# Interface mutations in a nanobody designed against ribosomal protein bS16

The starting design is a 117-residue nanobody (VHH) that sits against a largely helical surface of small ribosomal subunit protein bS16 from Gammaproteobacteria.

Target sequence: MLNIKLSKIGRKNKISYRIVVASSKSSKNSKFIEKIGFFNPFDKKNQFNININRFIYWKKCGSKISNRVKFIINKFHYLK

Starting design: QVQLQESGGGLVQAGGSLRLSCAASGSSFRTYDFGWYRQAPGKQRELVAVIIGERAALADSVKGRFTISRDNAKNTVYLQMDSLRPEDTAVYYCNAFYLLDTDEDYWGQGTQVTVSS

In silico complex, binder last:
């Protein structure tokens, strides 16, 4: 089962995230198939980006979208 | 549910232009996101362009040449195709879906685009 989720990077006082496609069966926390974006909550000028075409591709492959990723997309896309 | 009908395909010389239309019937047009896909003979169907609400994104292979838009008053989605190449020859399909929901995925019957050299 594939997931589209946040992958934590950086230090505890400056946490950033990559948005990644990963297998739910992976035992390695850093193992992922593709990086498709980022979420940097402390960078107000460049907080969020996602490659929408790659997101749609993996969604149509059956990937589960984490609730945190759904929330961020809704917040920054003004679409729904 | 929504029904989709593509039109505007045809034969065009390389370097030419076509505009595809996707007419949607149903009361929910404004709630859907839309995409254009294409499938050439012997190849897998591939995403060409999407419009998520009012925000468009193009596949790299068509950036700068294709434009996707929607007209909510006419319940129609467009794909403007400029600087056409023989590699753009395919059946083009309109797709209605919701970006964050998994269960609604509607397709038209397709329209043929043929680009001659």
């Amino acid at each position: 089962m594939l997931n589209i989720k946040l992958s934590k990077i950086g230090r505890k006082n400056k946490i950033s995230y990559r948005i990644v496609v990963a297998s739910s069966k992976s035992s390695k926390n850093s193992k992922f198939i593709e990086k498709i974006g980022f979420f940097n909550p402390f960078d107000k000028k460049n907080q969020f980006n996602i490659n929408i075409n790659r997101f749609i591709y993996w969604k149509k492959c059956g990937s589960k979208i984490s609730n945190r990723v759904k929330f961020i997309i809704n917040k920054f896309h003004y679409l729904k | 549910q929504v029904q989709l009908q593509e039109s505007g395909g045809g034969l065009v010389q390389a370097g030419g232009s076509l505009r595809l239309s996707c007419a949607a019937s149903g009361s929910s047009f404004r709630t859907y996101d839309f995409g254009w896909y294409r499938q050439a003979p012997g190849k897998q169907r591939e995403l060409v362009a999407v419009i998520i609400g009012e925000r468009a994104a193009l596949a790299d292979s068509v950036k700068g040449r294709f434009t996707i838009s929607r007209d909510n008053a006419k319940n129609t989605v467009y794909l403007q195709m400029d600087s056409l190449r023989p590699e753009d020859t395919a059946v083009y399909y309109c797709n209605a879906f919701y970006l964050l929901d998994t269960d609604e995925d509607y397709w038209g019957q397709g329209t043929q685009v043929t680009v001659s050299s």

Numbering is sequential along each chain, not by an antibody scheme, and residues belong to the binder unless marked as the target's. All structures and outcomes come from computation, not from experiment.

CDR3 supplies most contacts. Phe97, Leu99 and Leu100 cover a patch formed by target Phe55, Ile56, Lys70 and Ile73. The backbones of Tyr98 and Asp101 hydrogen-bond to target Lys59, while Asn95, Asp105 and framework Tyr37 surround target Lys60. In CDR2, Val50 meets target Ile56 and Arg55 meets target His77, while Leu58 joins framework Leu47 at target Asn53.

## Step 1. Positions 33, 98, 101 and 105

The predicted affinity conferred by Asp33 to Glu, Tyr98 to Asn, Asp101 to Asn and Asp105 to Lys falls far below that of the starting design. No reliable pose emerges. Lys105 puts a positive charge where Asp105 formed a salt bridge with target Lys60, a plausible but unisolated cause.

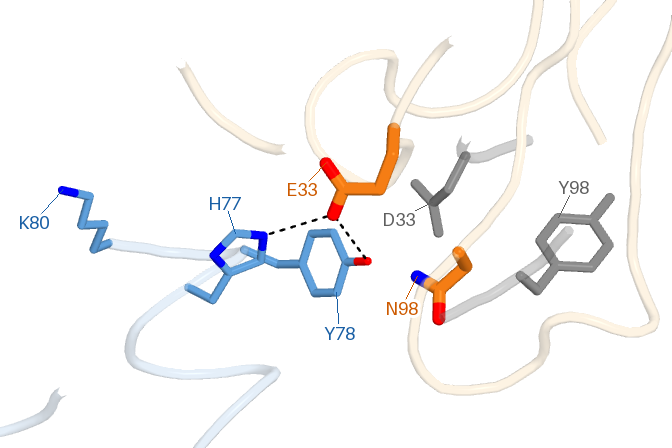
Asp33 to Glu and Tyr98 to Asn near target His77, Tyr78 and Lys80, with old side chains gray, new ones orange and target residues blue. Dashes in these pictures mark polar contacts in a single prediction; a bond that most other predictions lack is treated as absent in the text.

## Step 2. Position 99

The Leu99 to Trp variant is predicted to bind much worse and is dropped. Leucine rests against target Phe55 and Ile56, whereas the variant cannot be placed with confidence. The indole may be too bulky for this site.

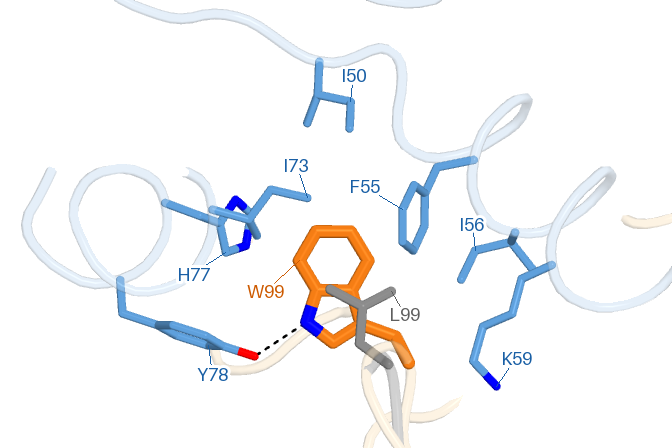
Leu99 to Trp among target Phe55, Ile56, Lys59 and Ile73.

## Step 3. Position 53

What Gly53 to Ala does is improve predicted binding, making this the running best. Glycine has no steady contact, but the added methyl group reaches target Tyr78 and may also stiffen CDR2. Binder Ile52 now meets target Ile52, and the Leu99 backbone hydrogen-bonds to target Lys59, although Tyr37 and Asn95 lose their contacts with target Lys60.

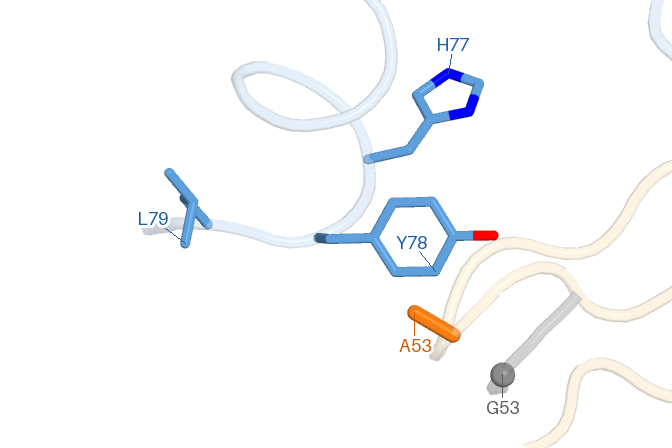
Gly53 to Ala beside target His77, Tyr78 and Leu79.

## Step 4. Positions 52, 55, 58 and 100

With Ile52 to Leu, Arg55 to Lys, Leu58 to Gly and Leu100 to Lys, the binder's modelled hold is far weaker. The pose becomes uncertain. Leu100 lies against target Phe55, Lys70, Ile73, Asn74 and Tyr78, so a charge there is suspect, but the three CDR2 mutations may contribute.

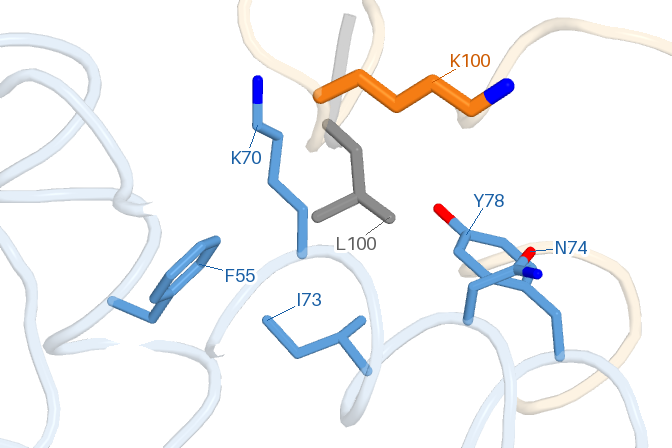
Leu100 to Lys with target Phe55, Lys70, Ile73, Asn74 and Tyr78.

## Step 5. Position 99

Owing to Leu99 to Ile, the complex is predicted to weaken sharply. No dependable pose remains in place of leucine's packing on target Phe55 and Ile56. Because the two residues are isomers, shape appears to matter as well as hydrophobicity: isoleucine branches closer to the backbone.

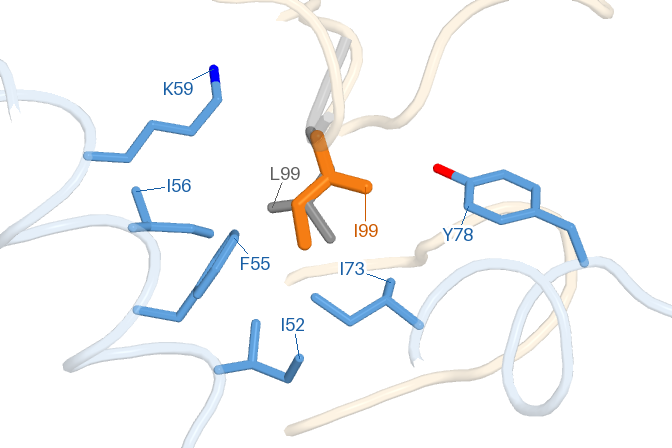
Leu99 to Ile with target Ile52, Phe55, Ile56 and Lys59.

## Step 6. Position 99

In this binder, Leu99 to Tyr greatly reduces predicted binding. The ring keeps target Phe55 and Ile56 and reaches target Ile73 and Tyr78, but the backbone bond to target Lys59 disappears and Leu100 leaves target Phe55. The larger side chain seems to gain contacts by disturbing the loop.

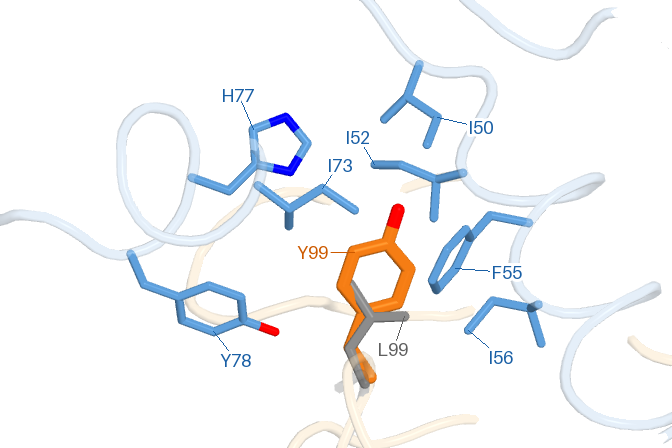
Leu99 to Tyr with target Phe55, Ile56, Ile73 and Tyr78.

## Step 7. Positions 55, 57, 100 and 102

The computed affinity conferred by Arg55 to Gln, Ala57 to Phe, Leu100 to Gly and Thr102 to Asn trails the running best by far. The binder finds no clear placement. Ala57 and Thr102 only graze the target, so removing the well-packed Leu100 side chain is a likely, though unproven, contributor.

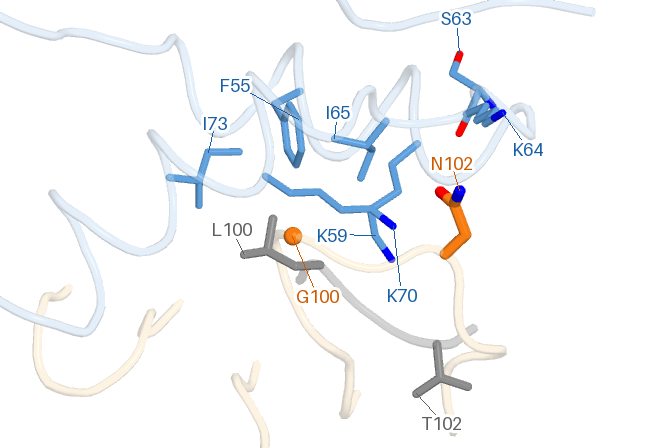
Leu100 to Gly and Thr102 to Asn near target Phe55, Lys59, Ile65 and Lys70.

## Step 8. Position 50

The Val50 to Ile variant is discarded, as it is expected to bind far worse. Isoleucine retains valine's contact with target Ile56 and adds target Ile52. These contacts do not explain the loss, though crowding is possible.

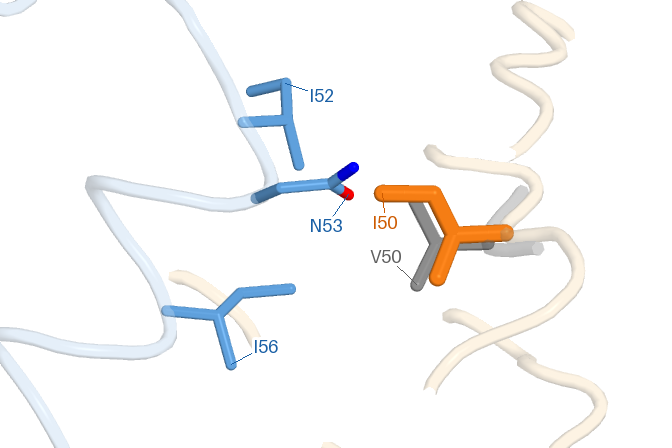
Val50 to Ile facing target Ile52, Asn53 and Ile56.

## Step 9. Positions 55, 97, 99 and 103

What Arg55 to Leu, Phe97 to Leu, Leu99 to Arg and Asp103 to Ser do together is cut predicted binding severely. No credible pose results. Both CDR3 residues covering target Ile56 change, one becoming charged, and the partner of target His77 is also replaced, so the effects cannot be separated.

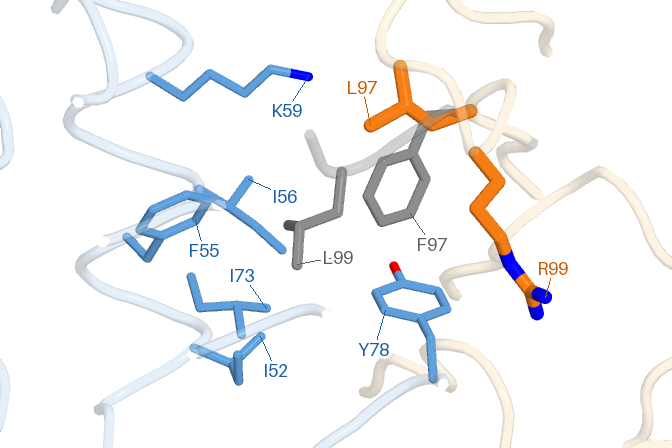
Leu99 to Arg and Phe97 to Leu, laid onto the earlier design's pose, near target Phe55, Ile56 and Lys59.

## Step 10. Position 99

In the Leu99 to Arg variant, the predicted hold on the target is much weaker. The pose is again unresolved, so this mutation alone could account for step 9. A guanidinium group probably suits neither the nonpolar target Phe55 and Ile56 nor the positive target Lys59.

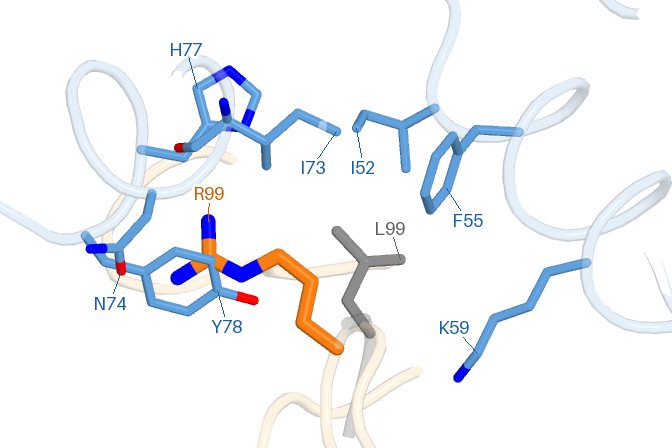
Leu99 to Arg, overlaid on the earlier design's pose, with target Phe55, Lys59 and Ile73.

## Step 11. Position 100

Owing to Leu100 to Tyr, the modelled complex weakens greatly. Tyrosine still touches target Lys70, Ile73 and Tyr78 and hydrogen-bonds to target Asn74, but it loses target Phe55. The polar bond apparently cannot replace leucine's fit.

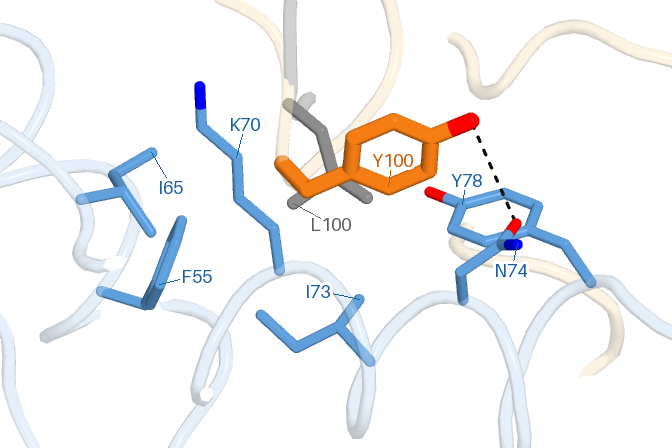
Leu100 to Tyr among target Phe55, Lys70, Ile73, Asn74 and Tyr78.

## Step 12. Positions 97, 98, 103 and 105

In this binder, Phe97 to Tyr, Tyr98 to Trp, Asp103 to Gly and Asp105 to Leu lower predicted binding steeply. The binding mode is left undefined. Leu105 cannot form the salt bridge with target Lys60, and Tyr97 adds a hydroxyl to the ring that covers target Ile56; either could matter.

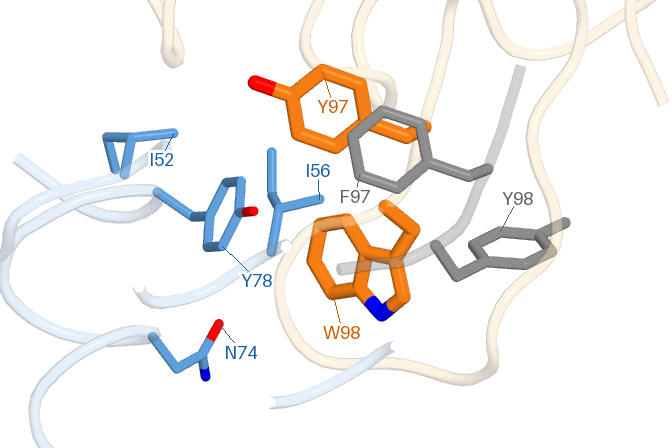
Phe97 to Tyr and Tyr98 to Trp with target Ile52, Ile56, Asn74 and Tyr78.

## Step 13. Position 33

The predicted affinity conferred by Asp33 to Ile lies far below that of the running best. There, this CDR1 aspartate both touches and hydrogen-bonds to target Tyr78. An isoleucine side chain cannot make that bond, which may explain why the variant has no trustworthy pose.

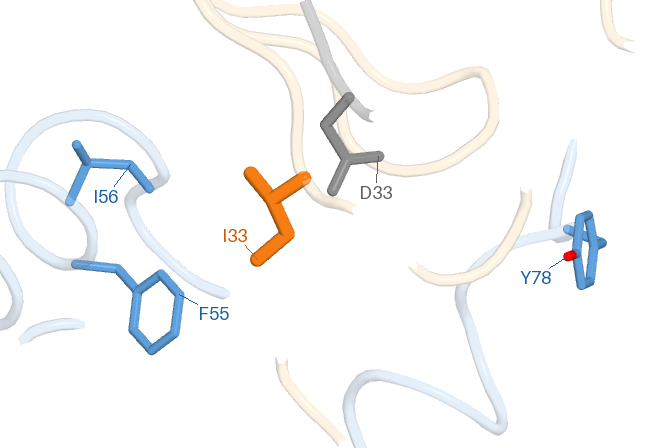
Asp33 to Ile near target Phe55, Ile56 and Tyr78.

## Step 14. Position 53

The Ala53 to Leu variant is computed to bind much worse and is set aside. Leucine still meets target Tyr78, but binder Ile52 separates from target Ile52. Together with step 3, this suggests room for a methyl group but not for a bulky side chain.

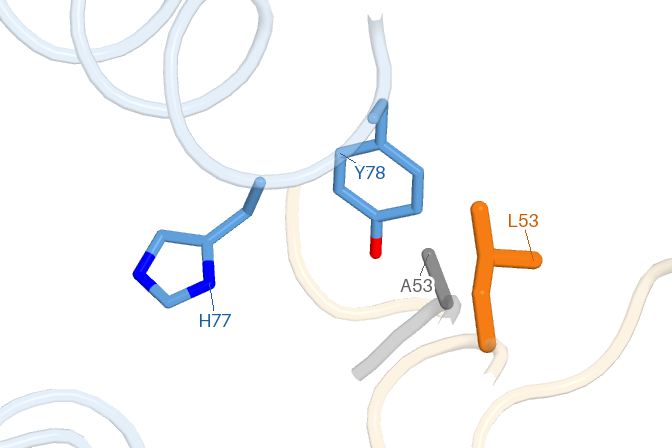
Ala53 to Leu beside target His77 and Tyr78.

## Step 15. Position 99

What Leu99 to Asp does is reduce expected binding drastically. No convincing pose is found. Although target Lys59 is nearby, burying a carboxylate against target Phe55 and Ile56 is probably too costly.

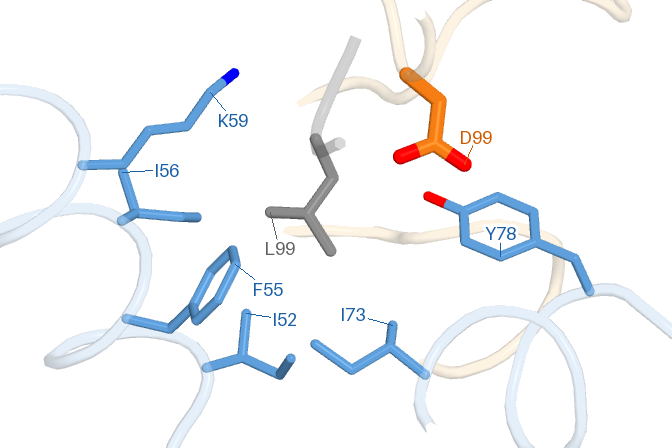
Leu99 to Asp, placed on the earlier design's pose, with target Phe55, Ile56 and Lys59.

## Step 16. Position 100

In the Leu100 to Lys variant, the binder's computed hold is far weaker. Its placement is uncertain, as in step 4, which this mutation could explain by itself. Lysine lacks leucine's compact nonpolar shape and would bring a like charge close to target Lys70.

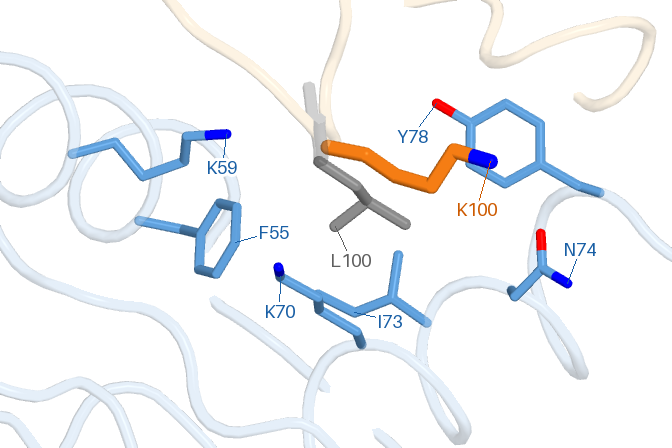
Leu100 to Lys near target Phe55, Lys59, Lys70 and Ile73.

## Step 17. Positions 55, 57, 98 and 100

Owing to Arg55 to Lys, Ala57 to Gly, Tyr98 to Trp and Leu100 to Ile, the complex is predicted to weaken heavily. Lys55 keeps target His77, Trp98 keeps the backbone bond to target Lys59, and Val50 gains target Ile52. However, Gly57 has no steady contact, and Ile100 no longer reaches target Asn74 or Tyr78. That reduced coverage may contribute.

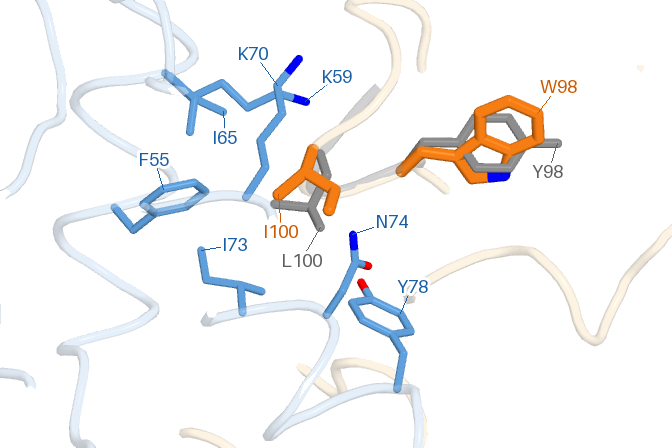
Leu100 to Ile and Tyr98 to Trp with target Phe55, Lys59, Ile73, Asn74 and Tyr78.

## Step 18. Positions 54, 57, 58 and 98

In this binder, Glu54 to Arg, Ala57 to Ser, Leu58 to Tyr and Tyr98 to Arg boost predicted binding, and all four join Ala53 in the running best. Ser57 and the Tyr58 backbone hydrogen-bond to target Asn53, where their predecessors only brushed the target. Arg98 preserves the backbone bond to target Lys59, and position 54 still has no steady contact.

Tyr37 and Asn95 regain target Lys60. Leu99 takes over from binder Ile52 in contacting target Ile52, but loses its bond to target Lys59. The new bonds to target Asn53 are a plausible source of the gain, although no mutation is tested alone.

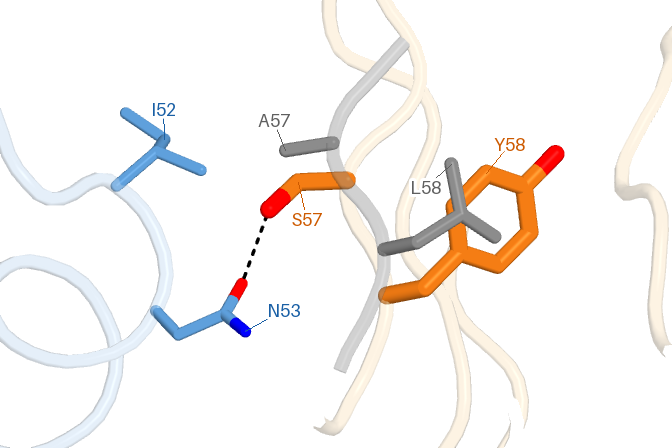
Ala57 to Ser and Leu58 to Tyr beside target Ile52 and Asn53.

## Step 19. Position 102

The predicted affinity conferred by Thr102 to Tyr exceeds that of the running best, and the mutation is kept. Threonine only skims target Lys59 and Ser63. Tyrosine lies against target Ile65 and Lys70 and hydrogen-bonds to the backbone of target Ile65, apparently using both ring and hydroxyl to extend the interface. Leu99 recovers its bond to target Lys59, while the Tyr37 packing and Asn95 bond at target Lys60 are lost.

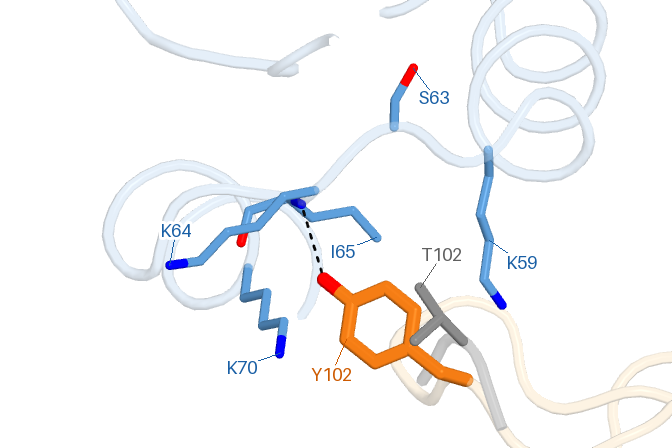
Thr102 to Tyr with target Lys59, Ser63, Ile65 and Lys70.

## The final design and what the target favors

The best design overall carries Gly53 to Ala, Glu54 to Arg, Ala57 to Ser, Leu58 to Tyr, Tyr98 to Arg and Thr102 to Tyr. It is predicted to bind far better than the start, with a confidently modelled interface.

Final design: QVQLQESGGGLVQAGGSLRLSCAASGSSFRTYDFGWYRQAPGKQRELVAVIIARRASYADSVKGRFTISRDNAKNTVYLQMDSLRPEDTAVYYCNAFRLLDYDEDYWGQGTQVTVSS

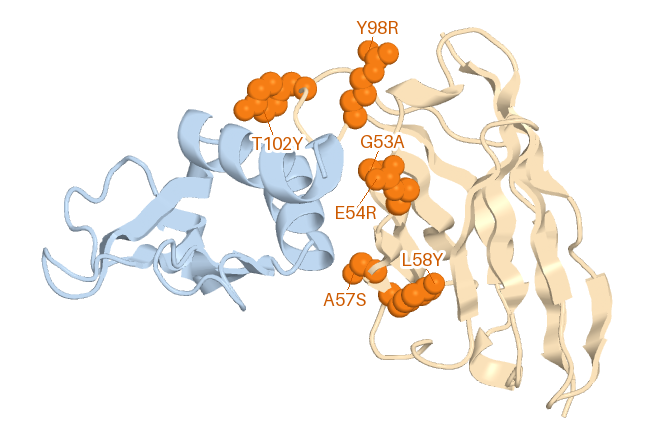
The final complex, with the target pale blue, the binder pale orange and side chains that differ from the start as orange spheres.

The predictions favor a closely fitted nonpolar core: Leu99 against target Ile52, Phe55 and Ile56, Leu100 against target Lys70, Ile73, Asn74 and Tyr78, and Val50 and Phe97 over target Ile56. At target Tyr78, they favor a small alanine at position 53 and a hydrogen-bonding aspartate at position 33.

Around this core, the favored design pairs Asp105 with target Lys60 and offers backbone bonds from positions 98, 99 and 101 to target Lys59. The predicted gains come where contact was absent or light: Ala53, Tyr102 reaching the loop at target Ile65, and the group of mutations that includes Ser57 and Tyr58 at target Asn53.

The predictions disfavor charged or aromatic residues at positions 99 and 100, extra bulk at 50 and 53, and even isoleucine in place of Leu99. Removing the acid at 105 also looks unwise, although that is tested only alongside other mutations.